Engineer: The target is a tetratricopeptide repeat protein from Halorhodospira sp. 9622: ADRHPRSAKVAHALGSIAEKRERWPEAAEHLQQALDRGSSSAQVHTQLAQVQRRLENLEAVEQHLAQALAERGDFAPARILQARIRRDAGRVDEAVELLDGVIERDPENVSA

The starting antibody Fv, numbered sequentially along each chain, is: VH: EVQLVESGGGLVQPGKSLKLSCEASGFTFSKNWMHWVRQAPGRGLESVAYISTEGDTTKYADAVKGRFTVSRDNAKNLLFLQMNILKSEDTAMYYCARYMPPRAYWGQGTMVTVSS VL: DIQMTQSPSSLPASLGDRVTINCQASQDIYIFVNWYQQKPGKAPKLLIYYADKLADGVPSRFSGSGSGRDSSFTISSLESEDIGSYYCQQSLRSFRTFGPGTKLEIK

Computed backbone of the complex, before any changes:
Amino acid sequence: ADRHPRSAKVAHALGSIAEKRERWPEAAEHLQQALDRGSSSAQVHTQLAQVQRRLENLEAVEQHLAQALAERGDFAPARILQARIRRDAGRVDEAVELLDGVIERDPENVSA
Amino acid sequence: EVQLVESGGGLVQPGKSLKLSCEASGFTFSKNWMHWVRQAPGRGLESVAYISTEGDTTKYADAVKGRFTVSRDNAKNLLFLQMNILKSEDTAMYYCARYMPPRAYWGQGTMVTVSS
Amino acid sequence: DIQMTQSPSSLPASLGDRVTINCQASQDIYIFVNWYQQKPGKAPKLLIYYADKLADGVPSRFSGSGSGRDSSFTISSLESEDIGSYYCQQSLRSFRTFGPGTKLEIK
């Protein structure tokens, strides 16, 4: 992978701005650029998953969530998004199990 | 190293069945959607099917719906394509693929020939 | 399904030429177009993803662009190793669809 730490941080910031402005294709492009330049993190992968969910590409969502949890197995935002997807698919018991795990590790997590 | 190896192709008569396998290594197979893509001799690439990580979501090309079934065994890192009621139009090289930008991984393919 | 068309179907060119291949989708796919190279007897190889990003290890003479329904792929200076077929692919949806291909040949 191309390793450009400062350029990766700029791409991440641009992706985050585009995400906040709900410019989903632009956000996806910039966040992927951050990964390509060496900013592989649970946060960047989870942001890409959120963006791809808005673009309705569940395959991309699940791939990025798997990578986020490979980076940090206990990353609450990724697990919460996993739970939301399972709930939306009608797999409520699995969603509850995921959220119970988040709450068990961080009882003060209000989003869970 | 990511590796995808297809097997199970061969020469079969129209109306018969064949089951293809794809063995995966070098990545966490159970966390990746998998795809079958085919290419008739001298022709272009055509997506055949995909299957989600748990197997609960599948999709097929119109030309194969009702005849082909994609499945997976995550414990064994295996992807399958059950091909029933084969037609001459199904003659193609069959690839398994995993899409993951900035890369895409493809096997080398297994040839299926449907001929009298 | 999203239909992909591609032109030209066959492209004779000389070494050193700048060559361009065009692709059009049946609906808006934004930047979600990829380009593959396939050499005879080999599996396809990803060259360009997300319209204009080079895949790992791909030479800078390859480039792409795209927005909306239209995209293009360019080789800035054709080399002999570039002979083969080229396919666009939409990746907006999990069920990918490919263009019919462009066969690039040396004159």
């Amino acid at each position: 992978a191309d390793r450009h730490p400062r350029s990766a941080k700029v791409a991440h910031a641009l992706g985050s701005i585009a995400e906040k402005r709900e410019r989903w294709p632009e956000a996806a492009e910039h966040l992927q650029q951050a990964l390509d330049r060496g900013s592989s993190s649970a946060q960047v992968h989870t942001q890409l998953a959120q963006v791809q969910r808005r673009l309705e590409n569940l395959e991309a969502v699940e791939q990025h969530l798997a990578q986020a949890l490979a980076e940090r197995g206990d990353f609450a935002p990724a697990r919460i998004l996993q739970a939301r997807i399972r709930r939306d698919a009608g797999r409520v018991d699995e969603a509850v199990e995921l959220l119970d795990g988040v709450i068990e590790r961080d009882p003060e997590n209000v989003s869970a | 190293e990511v590796q995808l190896v297809e097997s199970g192709g061969g020469l079969v008569q129209p109306g018969k069945s064949l089951k293809l396998s794809c063995e995966a290594s070098g990545f966490t197979f159970s966390k990746n959607w998998m795809h079958w893509v085919r290419q008739a001799p001298g022709r272009g690439l055509e997506s055949v099917a995909y299957i989600s990580t748990e197997g609960d979501t599948t999709k097929y090309a119109d030309a194969v719906k009702g005849r082909f079934t994609v499945s997976r065994d995550n414990a064994k890192n295996l992807l399958f394509l059950q091909m029933n009621i084969l037609k001459s139009e199904d003659t193609a090289m069959y690839y398994c693929a995993r899409y993951m930008p900035p890369r895409a991984y493809w096997g080398q393919g297994t040839m299926v020939t449907v001929s009298s | 399904d999203i239909q992909m068309t591609q032109s030209p179907s066959s492209l004779p060119a000389s070494l050193g030429d700048r060559v361009t291949i065009n692709c059009q989708a049946s609906q808006d796919i934004y930047i979600f177009v990829n380009w593959y190279q396939q050499k005879p007897g080999k599996a396809p190889k990803l060259l360009i993803y997300y319209a204009d990003k080079l895949a790992d290890g791909v030479p800078s003479r390859f480039s792409g662009s795209g927005s909306g329904r239209d995209s293009s792929f360019t080789i800035s200076s054709l080399e002999s190793e570039d002979i083969g077929s080229y396919y666009c692919q939409q990746s907006l949806r999990s069920f990918r669809t490919f263009g019919p291909g462009t066969k690039l040949e040396i004159k």

All structures and binding changes here are predictions, not measurements.

The first trial changes light-chain Asp28 to Thr, Tyr30 to Glu and Ser94 to Thr. Asp28 has no stable contact, Tyr30 rests on target Pro25, and Ser94 hydrogen-bonds to target Asn57. How would affinity compare?

Analyst: Predicted affinity is higher, making this the current lead. Thr28 meets target Pro25, and Glu30 lies against target Pro25, Glu26 and Glu29 despite the like charges. Thr94 bonds to target Asn57 through both side chain and backbone, bonds to the backbone of target Leu58 and Glu59, and packs against Glu59. Its extra methyl may steady the hydroxyl, though the three mutations share the credit.

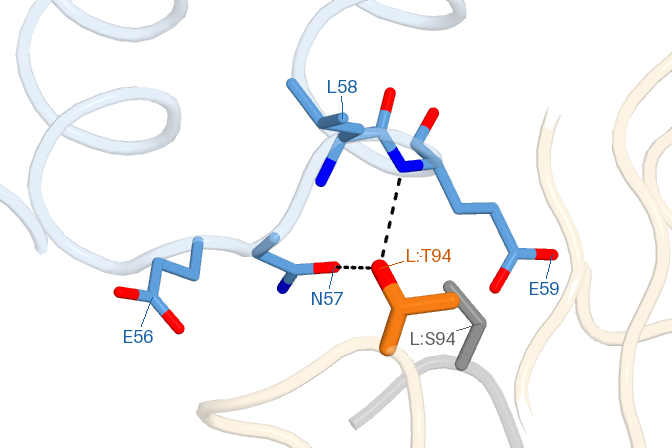
Light-chain Ser94 to Thr, old side chain gray and new orange, with target Glu56, Asn57, Leu58 and Glu59 in blue. These views use one predicted model apiece and draw its polar contacts as dashes; the text counts only contacts that most of the models share.

Engineer: Heavy-chain Tyr99 and light-chain Ser91 bond through their backbones to target Gln63 and Asn57, respectively, while light-chain Tyr50 touches target Gln32. How do Tyr99 to His, Ser91 to Ala and Tyr50 to Trp affect recognition?

Analyst: Predicted recognition suffers badly relative to the current lead. No reliable pose emerges, so contacts cannot explain the loss.

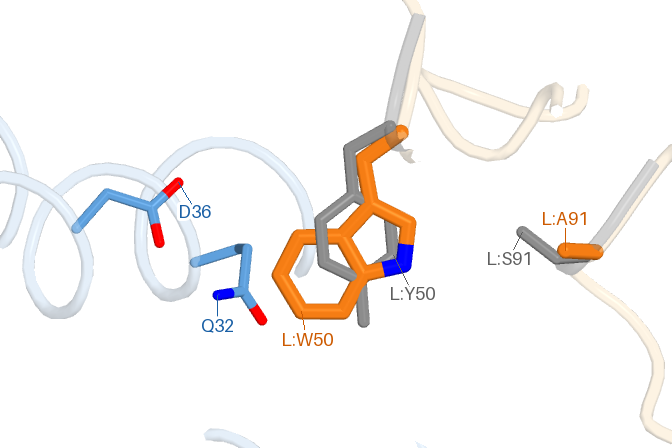
Light-chain Tyr50 to Trp and Ser91 to Ala, overlaid on the earlier pose, with target Gln32 and Asp36.

Engineer: Heavy-chain Glu54 forms a salt bridge with target Arg91. Light-chain Arg93 bonds to target Leu55's backbone and touches target Glu56. Would Glu54 to Gly and Arg93 to Leu hurt, together with light-chain Thr94 to Ser at target residues 57 to 59?

Analyst: Yes, they are predicted to hurt greatly, leaving the pose uncertain. Glycine cannot form that salt bridge, and leucine's side chain cannot donate a hydrogen bond, which may contribute.

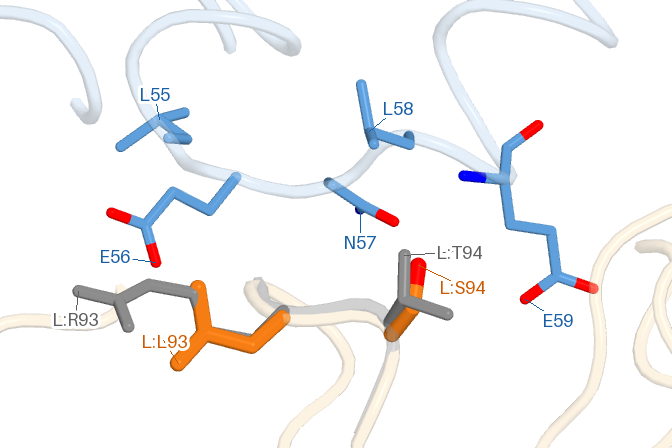
Light-chain Thr94 to Ser and Arg93 to Leu, overlaid on the earlier pose, with target Leu55 through Glu59.

Engineer: Take heavy-chain Met34 to Ile, Tyr99 to Leu and Met100 to Tyr. Met34 has no stable contact, Tyr99 has its backbone bond to target Gln63, and Met100 grazes that residue. My budget covers only improvements. Does this qualify?

Analyst: It qualifies; predicted binding goes up, and this becomes the current lead. Ile34 and Leu99 make no lasting contact, but Tyr100 lies across target Glu59, Ala60 and Gln63 and hydrogen-bonds to target His64. Heavy-chain Thr53 also gains packing and a bond to target Glu62. A broad ring with a polar tip plausibly suits this helix surface, though the other mutations may help shape the loops.

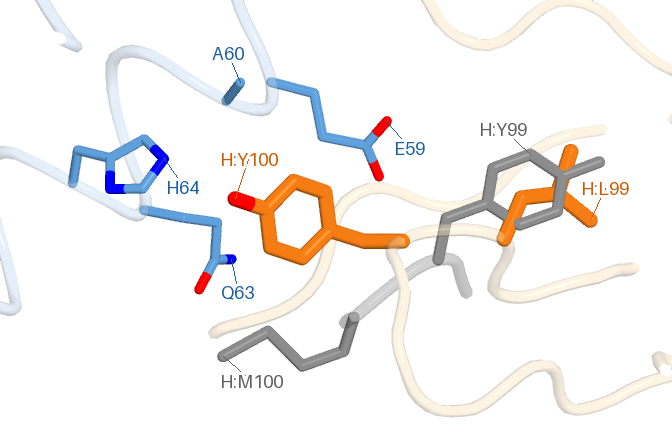
Heavy-chain Met100 to Tyr and Tyr99 to Leu, with target Glu59, Ala60, Gln63 and His64.

Engineer: Are heavy-chain Thr53 to Pro and Tyr100 to Pro, with light-chain Glu30 to Met, deleterious? The old residues touch target Glu62, the His64 patch and the Pro25 patch, respectively.

Analyst: Yes, strongly deleterious in the prediction. Pro53 only brushes target Glu62, and Pro100 keeps target Glu59 and Gln63 but loses Ala60 and His64. Met30 retains the same neighbours, while heavy-chain Glu54 now sits near the like charge of target Glu62. Lost hydroxyl bonds and proline's backbone constraints probably outweigh any charge relief from Met30.

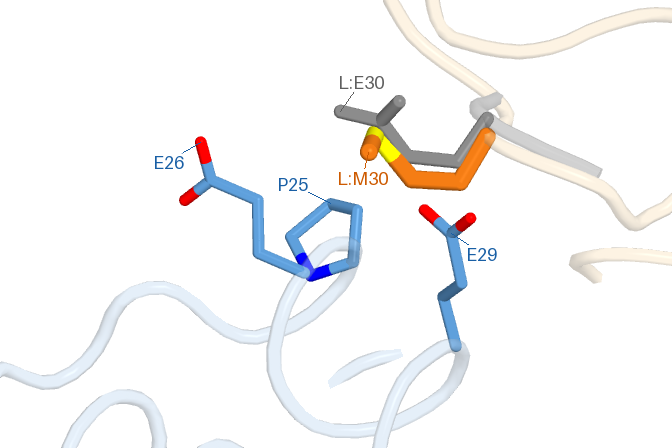
Light-chain Glu30 to Met, with target Pro25, Glu26 and Glu29.

Engineer: Heavy-chain Thr53 bonds to target Glu62, heavy-chain Asp56 pairs with target Arg91, and light-chain Tyr50 touches target Gln32. Briefly, what should Thr53 to Asp, Asp56 to Glu and Tyr50 to Leu do?

Analyst: They are expected to diminish binding sharply. There is no dependable pose, but Asp53 could repel target Glu62.

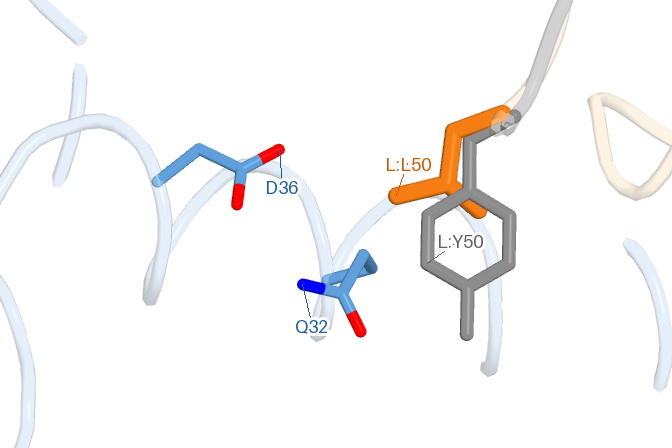
Light-chain Tyr50 to Leu, overlaid on the earlier pose, with target Gln32 and Asp36.

Engineer: Imagine the current lead with heavy-chain Tyr100 to Phe, plus light-chain Phe32 to Tyr and Ser91 to Tyr. Tyr100 bonds to target His64, Phe32 touches target Ala28 and Glu29, and Ser91 now just grazes target Asn57. How would affinity compare?

Analyst: Modelled affinity is lower. Phe100 keeps the packing but loses the His64 bond. Tyr32 bonds to target Gln52 and Ala28's backbone, Tyr91's backbone to target Asn57, and light-chain Tyr50 to target Gln32. However, light-chain Thr94 loses its backbone bond to Asn57, and heavy-chain Thr53 its packing against target Glu62. The new bonds apparently fail to repay those losses.

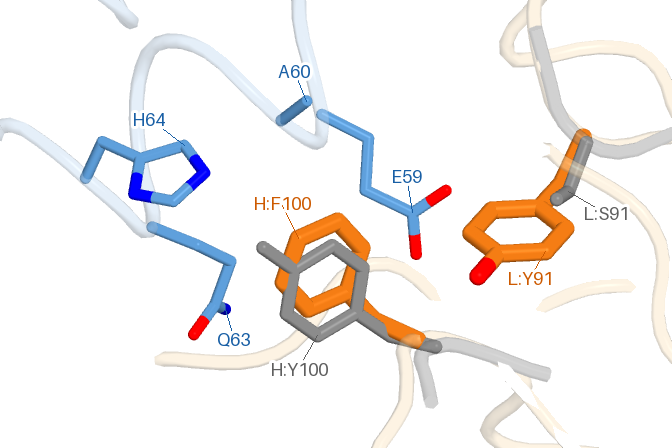
Heavy-chain Tyr100 to Phe and light-chain Ser91 to Tyr, with target Glu59, Ala60, Gln63 and His64.

Engineer: What happens to recognition with heavy-chain Tyr100 to Lys, plus light-chain Glu30 to Tyr and Thr94 to Ser? They sit at the target's His64 patch, Pro25 patch and Asn57 loop, respectively.

Analyst: Computed recognition suffers severely, with no trustworthy pose. Both light-chain mutations restore starting residues and may undo earlier gains, while flexible lysine may replace the ring poorly.

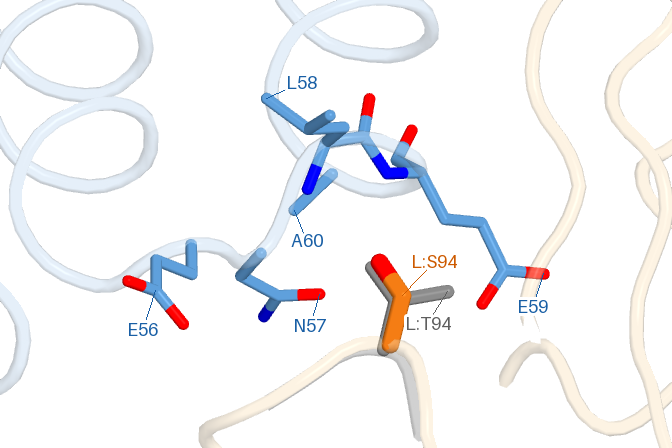
Light-chain Thr94 to Ser, overlaid on the earlier pose, with target Glu56 through Ala60.

Engineer: Would heavy-chain Thr53 to Gly and Tyr100 to Val, with light-chain Ser91 to Asn, hurt? The first two bond to target Glu62 and His64, and Ser91 skims target Asn57.

Analyst: Yes, they are predicted to hurt. Gly53 has no stable contact, Val100 reaches only target Glu59 and Gln63, and Asn91 remains marginal. The smaller heavy-chain residues probably give up useful reach and hydrogen bonds.

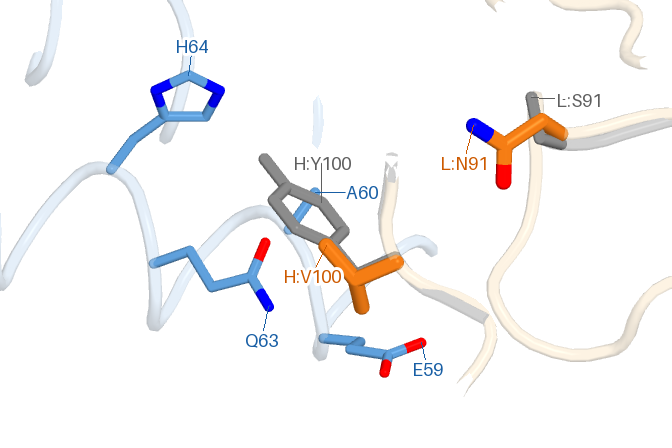
Heavy-chain Tyr100 to Val and light-chain Ser91 to Asn, with target Glu59, Ala60, Gln63 and His64.

Engineer: Consider heavy-chain Tyr100 to Gly, plus light-chain Ile31 to Met and Thr94 to Ile. The originals contact the target's His64 patch, Glu29 and Asn57 loop, respectively. Does this qualify for my budget?

Analyst: It doesn't; predicted binding falls steeply, and the pose is unresolved. Isoleucine branches like threonine but lacks its hydroxyl, and glycine removes the ring, so both chains may lose their hold.

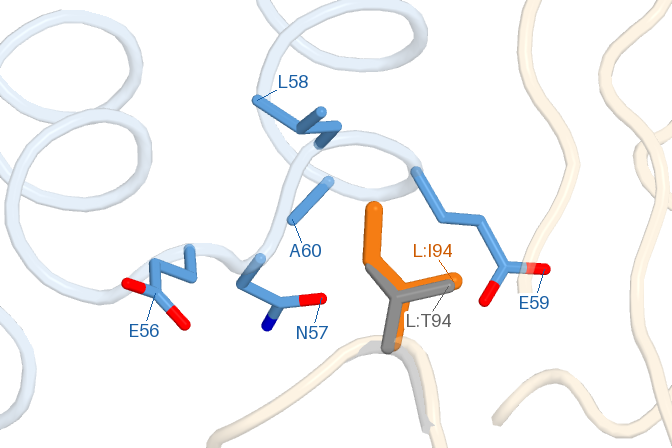
Light-chain Thr94 to Ile, overlaid on the earlier pose, with target Glu56 through Ala60.

Engineer: Heavy-chain Trp33 covers target Leu58, Glu59 and Glu62, bonding to Glu62. Heavy-chain Glu54 now only brushes target Arg91, and light-chain Arg96 forms a salt bridge with target Glu59. Are Trp33 to Pro, Glu54 to Asp and Arg96 to Ile deleterious?

Analyst: Yes, they are predicted to be highly deleterious. No convincing pose appears, but removing both an aromatic surface and a positive partner from target Glu59 is a plausible cause.

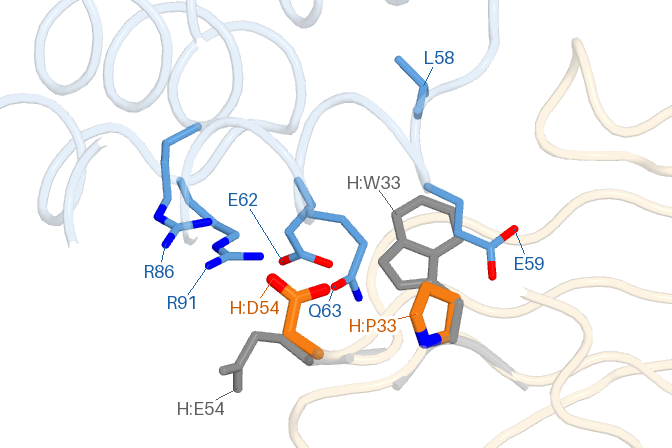
Heavy-chain Trp33 to Pro and Glu54 to Asp, overlaid on the earlier pose, with target Leu58, Glu59, Glu62 and Arg91.

Engineer: What is the expected effect of heavy-chain Tyr100 to Lys, plus light-chain Arg93 to Lys and Thr94 to Ser? The originals bond to target His64, Leu55's backbone and residues 57 to 59, respectively.

Analyst: They are expected to diminish binding greatly, with no clear placement on the target. The light-chain mutations look conservative, yet bonds to a backbone may demand exact geometry. Losing Tyr100 could also be responsible.

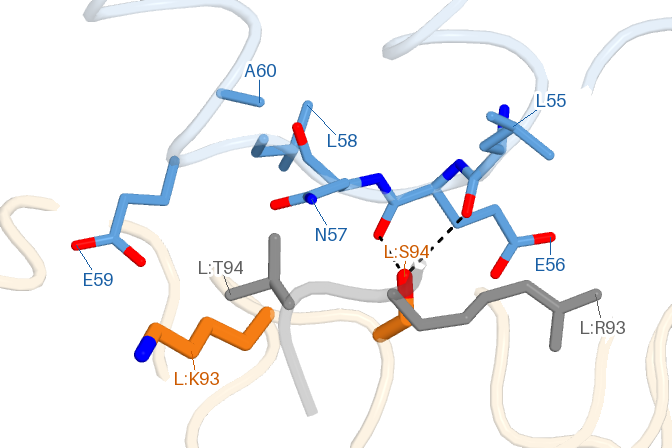
Light-chain Thr94 to Ser and Arg93 to Lys, with target Leu55 through Ala60.

Engineer: Imagine heavy-chain Trp33 to Tyr and Tyr100 to Ile, with light-chain Thr94 to Ser. All three originals press against target Glu59. How would affinity compare?

Analyst: Predicted affinity is far below the current lead's. The new contacts are uncertain, but shrinking three side chains around one glutamate may loosen the fit.

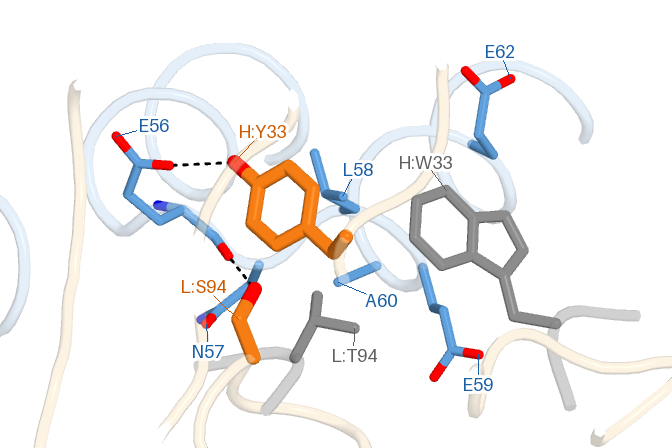
Light-chain Thr94 to Ser and heavy-chain Trp33 to Tyr, with target Asn57, Leu58, Glu59 and Glu62.

Engineer: How does recognition respond to heavy-chain Glu54 to Thr, plus light-chain Phe32 to Thr and Arg93 to Leu? Glu54 grazes target Arg91, Phe32 rests on target Ala28 and Glu29, and Arg93 bonds to target Leu55's backbone.

Analyst: Modelled recognition suffers heavily, without a credible pose. Since Glu54 makes so little contact, the light-chain losses seem the likelier cause.

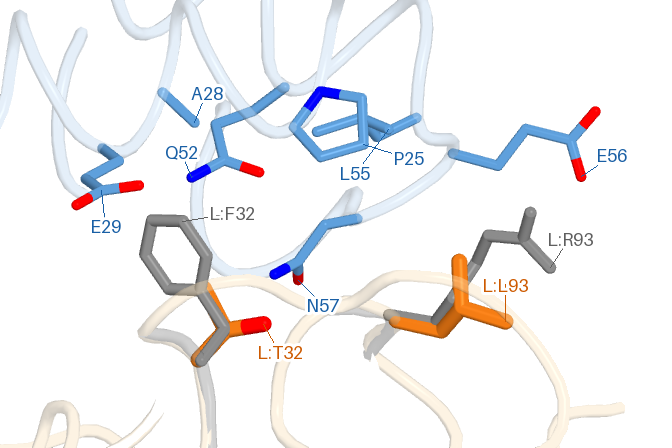
Light-chain Arg93 to Leu and Phe32 to Thr, with target Ala28, Glu29, Leu55 and Glu56.

Engineer: Would heavy-chain Thr53 to Ser and Tyr100 to Asn, with light-chain Ile31 to Gly, hurt? They currently meet target Glu62, the His64 patch and Glu29, respectively.

Analyst: Yes, they are predicted to hurt a great deal. Ser53 keeps its bond, and Asn100 touches target Glu59 and bonds to Gln63, but loses Ala60 and His64. Gly31 hardly reaches target Glu29, and light-chain Tyr50 loses its packing against target Gln32. Polar contacts apparently cannot replace the lost surface.

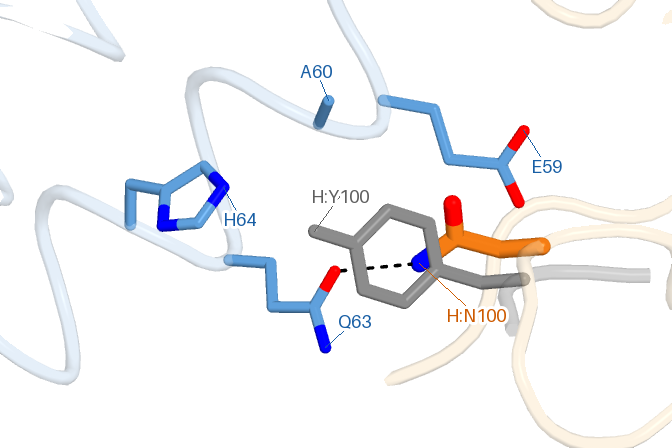
Heavy-chain Tyr100 to Asn, with target Glu59, Ala60, Gln63 and His64.

Engineer: Heavy-chain Lys31's backbone bonds to target Gln63. Light-chain Glu30 covers the target's Pro25 patch, while light-chain Leu92 touches target Pro25 and Leu55 and bonds through its backbone to Asn57. Do Lys31 to Ile, Glu30 to Gly and Leu92 to Phe qualify for my budget?

Analyst: They don't; predicted binding is about flat, so the current lead stays. Ile31 and Gly30 only graze the target, while Phe92 keeps target Pro25 and the Asn57 bond. Heavy-chain Thr53 and light-chain Thr28 lose their contacts, but light-chain Ile31 and Phe32 gain target Gln33 and Gln32, respectively, perhaps compensating.

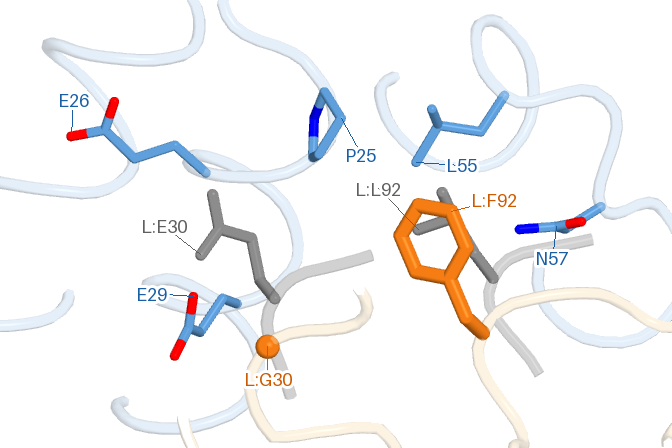
Light-chain Leu92 to Phe and Glu30 to Gly, with target Pro25, Glu26, Glu29, Leu55 and Asn57.

Engineer: Which design is best overall?

Analyst: The fourth trial's design, predicted to bind far better than the start. It carries light-chain Thr28, Glu30 and Thr94 with heavy-chain Ile34, Leu99 and Tyr100: VH: EVQLVESGGGLVQPGKSLKLSCEASGFTFSKNWIHWVRQAPGRGLESVAYISTEGDTTKYADAVKGRFTVSRDNAKNLLFLQMNILKSEDTAMYYCARLYPPRAYWGQGTMVTVSS VL: DIQMTQSPSSLPASLGDRVTINCQASQTIEIFVNWYQQKPGKAPKLLIYYADKLADGVPSRFSGSGSGRDSSFTISSLESEDIGSYYCQQSLRTFRTFGPGTKLEIK

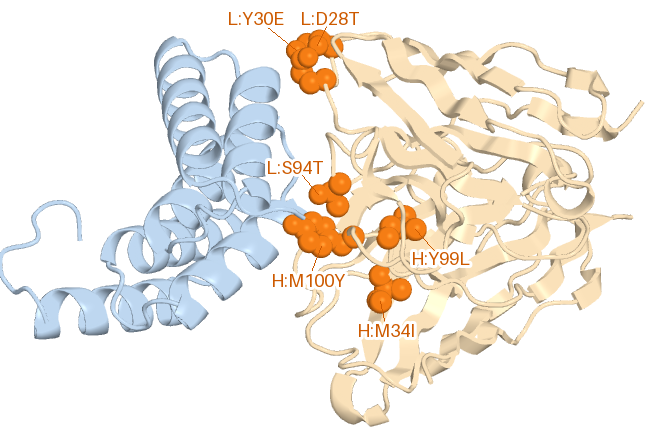
The final complex, target pale blue and binder pale orange, with side chains that differ from the start as orange spheres.

Engineer: What does this target want from a binder?

Analyst: The predictions favor a close fit around target Asn57 through His64. On the heavy chain, that means large aromatics that can hydrogen-bond, Trp33 and Tyr100, with His35 bonding to target Glu59. On the light chain, it means Thr94's branched, hydroxyl-bearing side chain at the target's Asn57 loop, Arg93 reaching target Leu55's backbone, and Arg96 countering target Glu59.

Around that core, they favor light-chain Ile31, Phe32 and Tyr50 packing along target Ala28 through Gln32, and opposite charges at the edges: heavy-chain Asp56 with target Arg91, and light-chain Lys53 with target Asp36. Heavy-chain Thr53 offers target Glu62 a hydroxyl, though that bond can be lost without a predicted net cost. Heavy-chain position 31 and light-chain positions 30 and 92 appear more tolerant.

The predictions argue against shrinking the aromatics, introducing proline at contact sites, or assuming conservative swaps are safe. Every variant replacing heavy-chain Tyr100 or light-chain Thr94 fares worse, but mutations always come in groups, so each residue's importance remains an inference.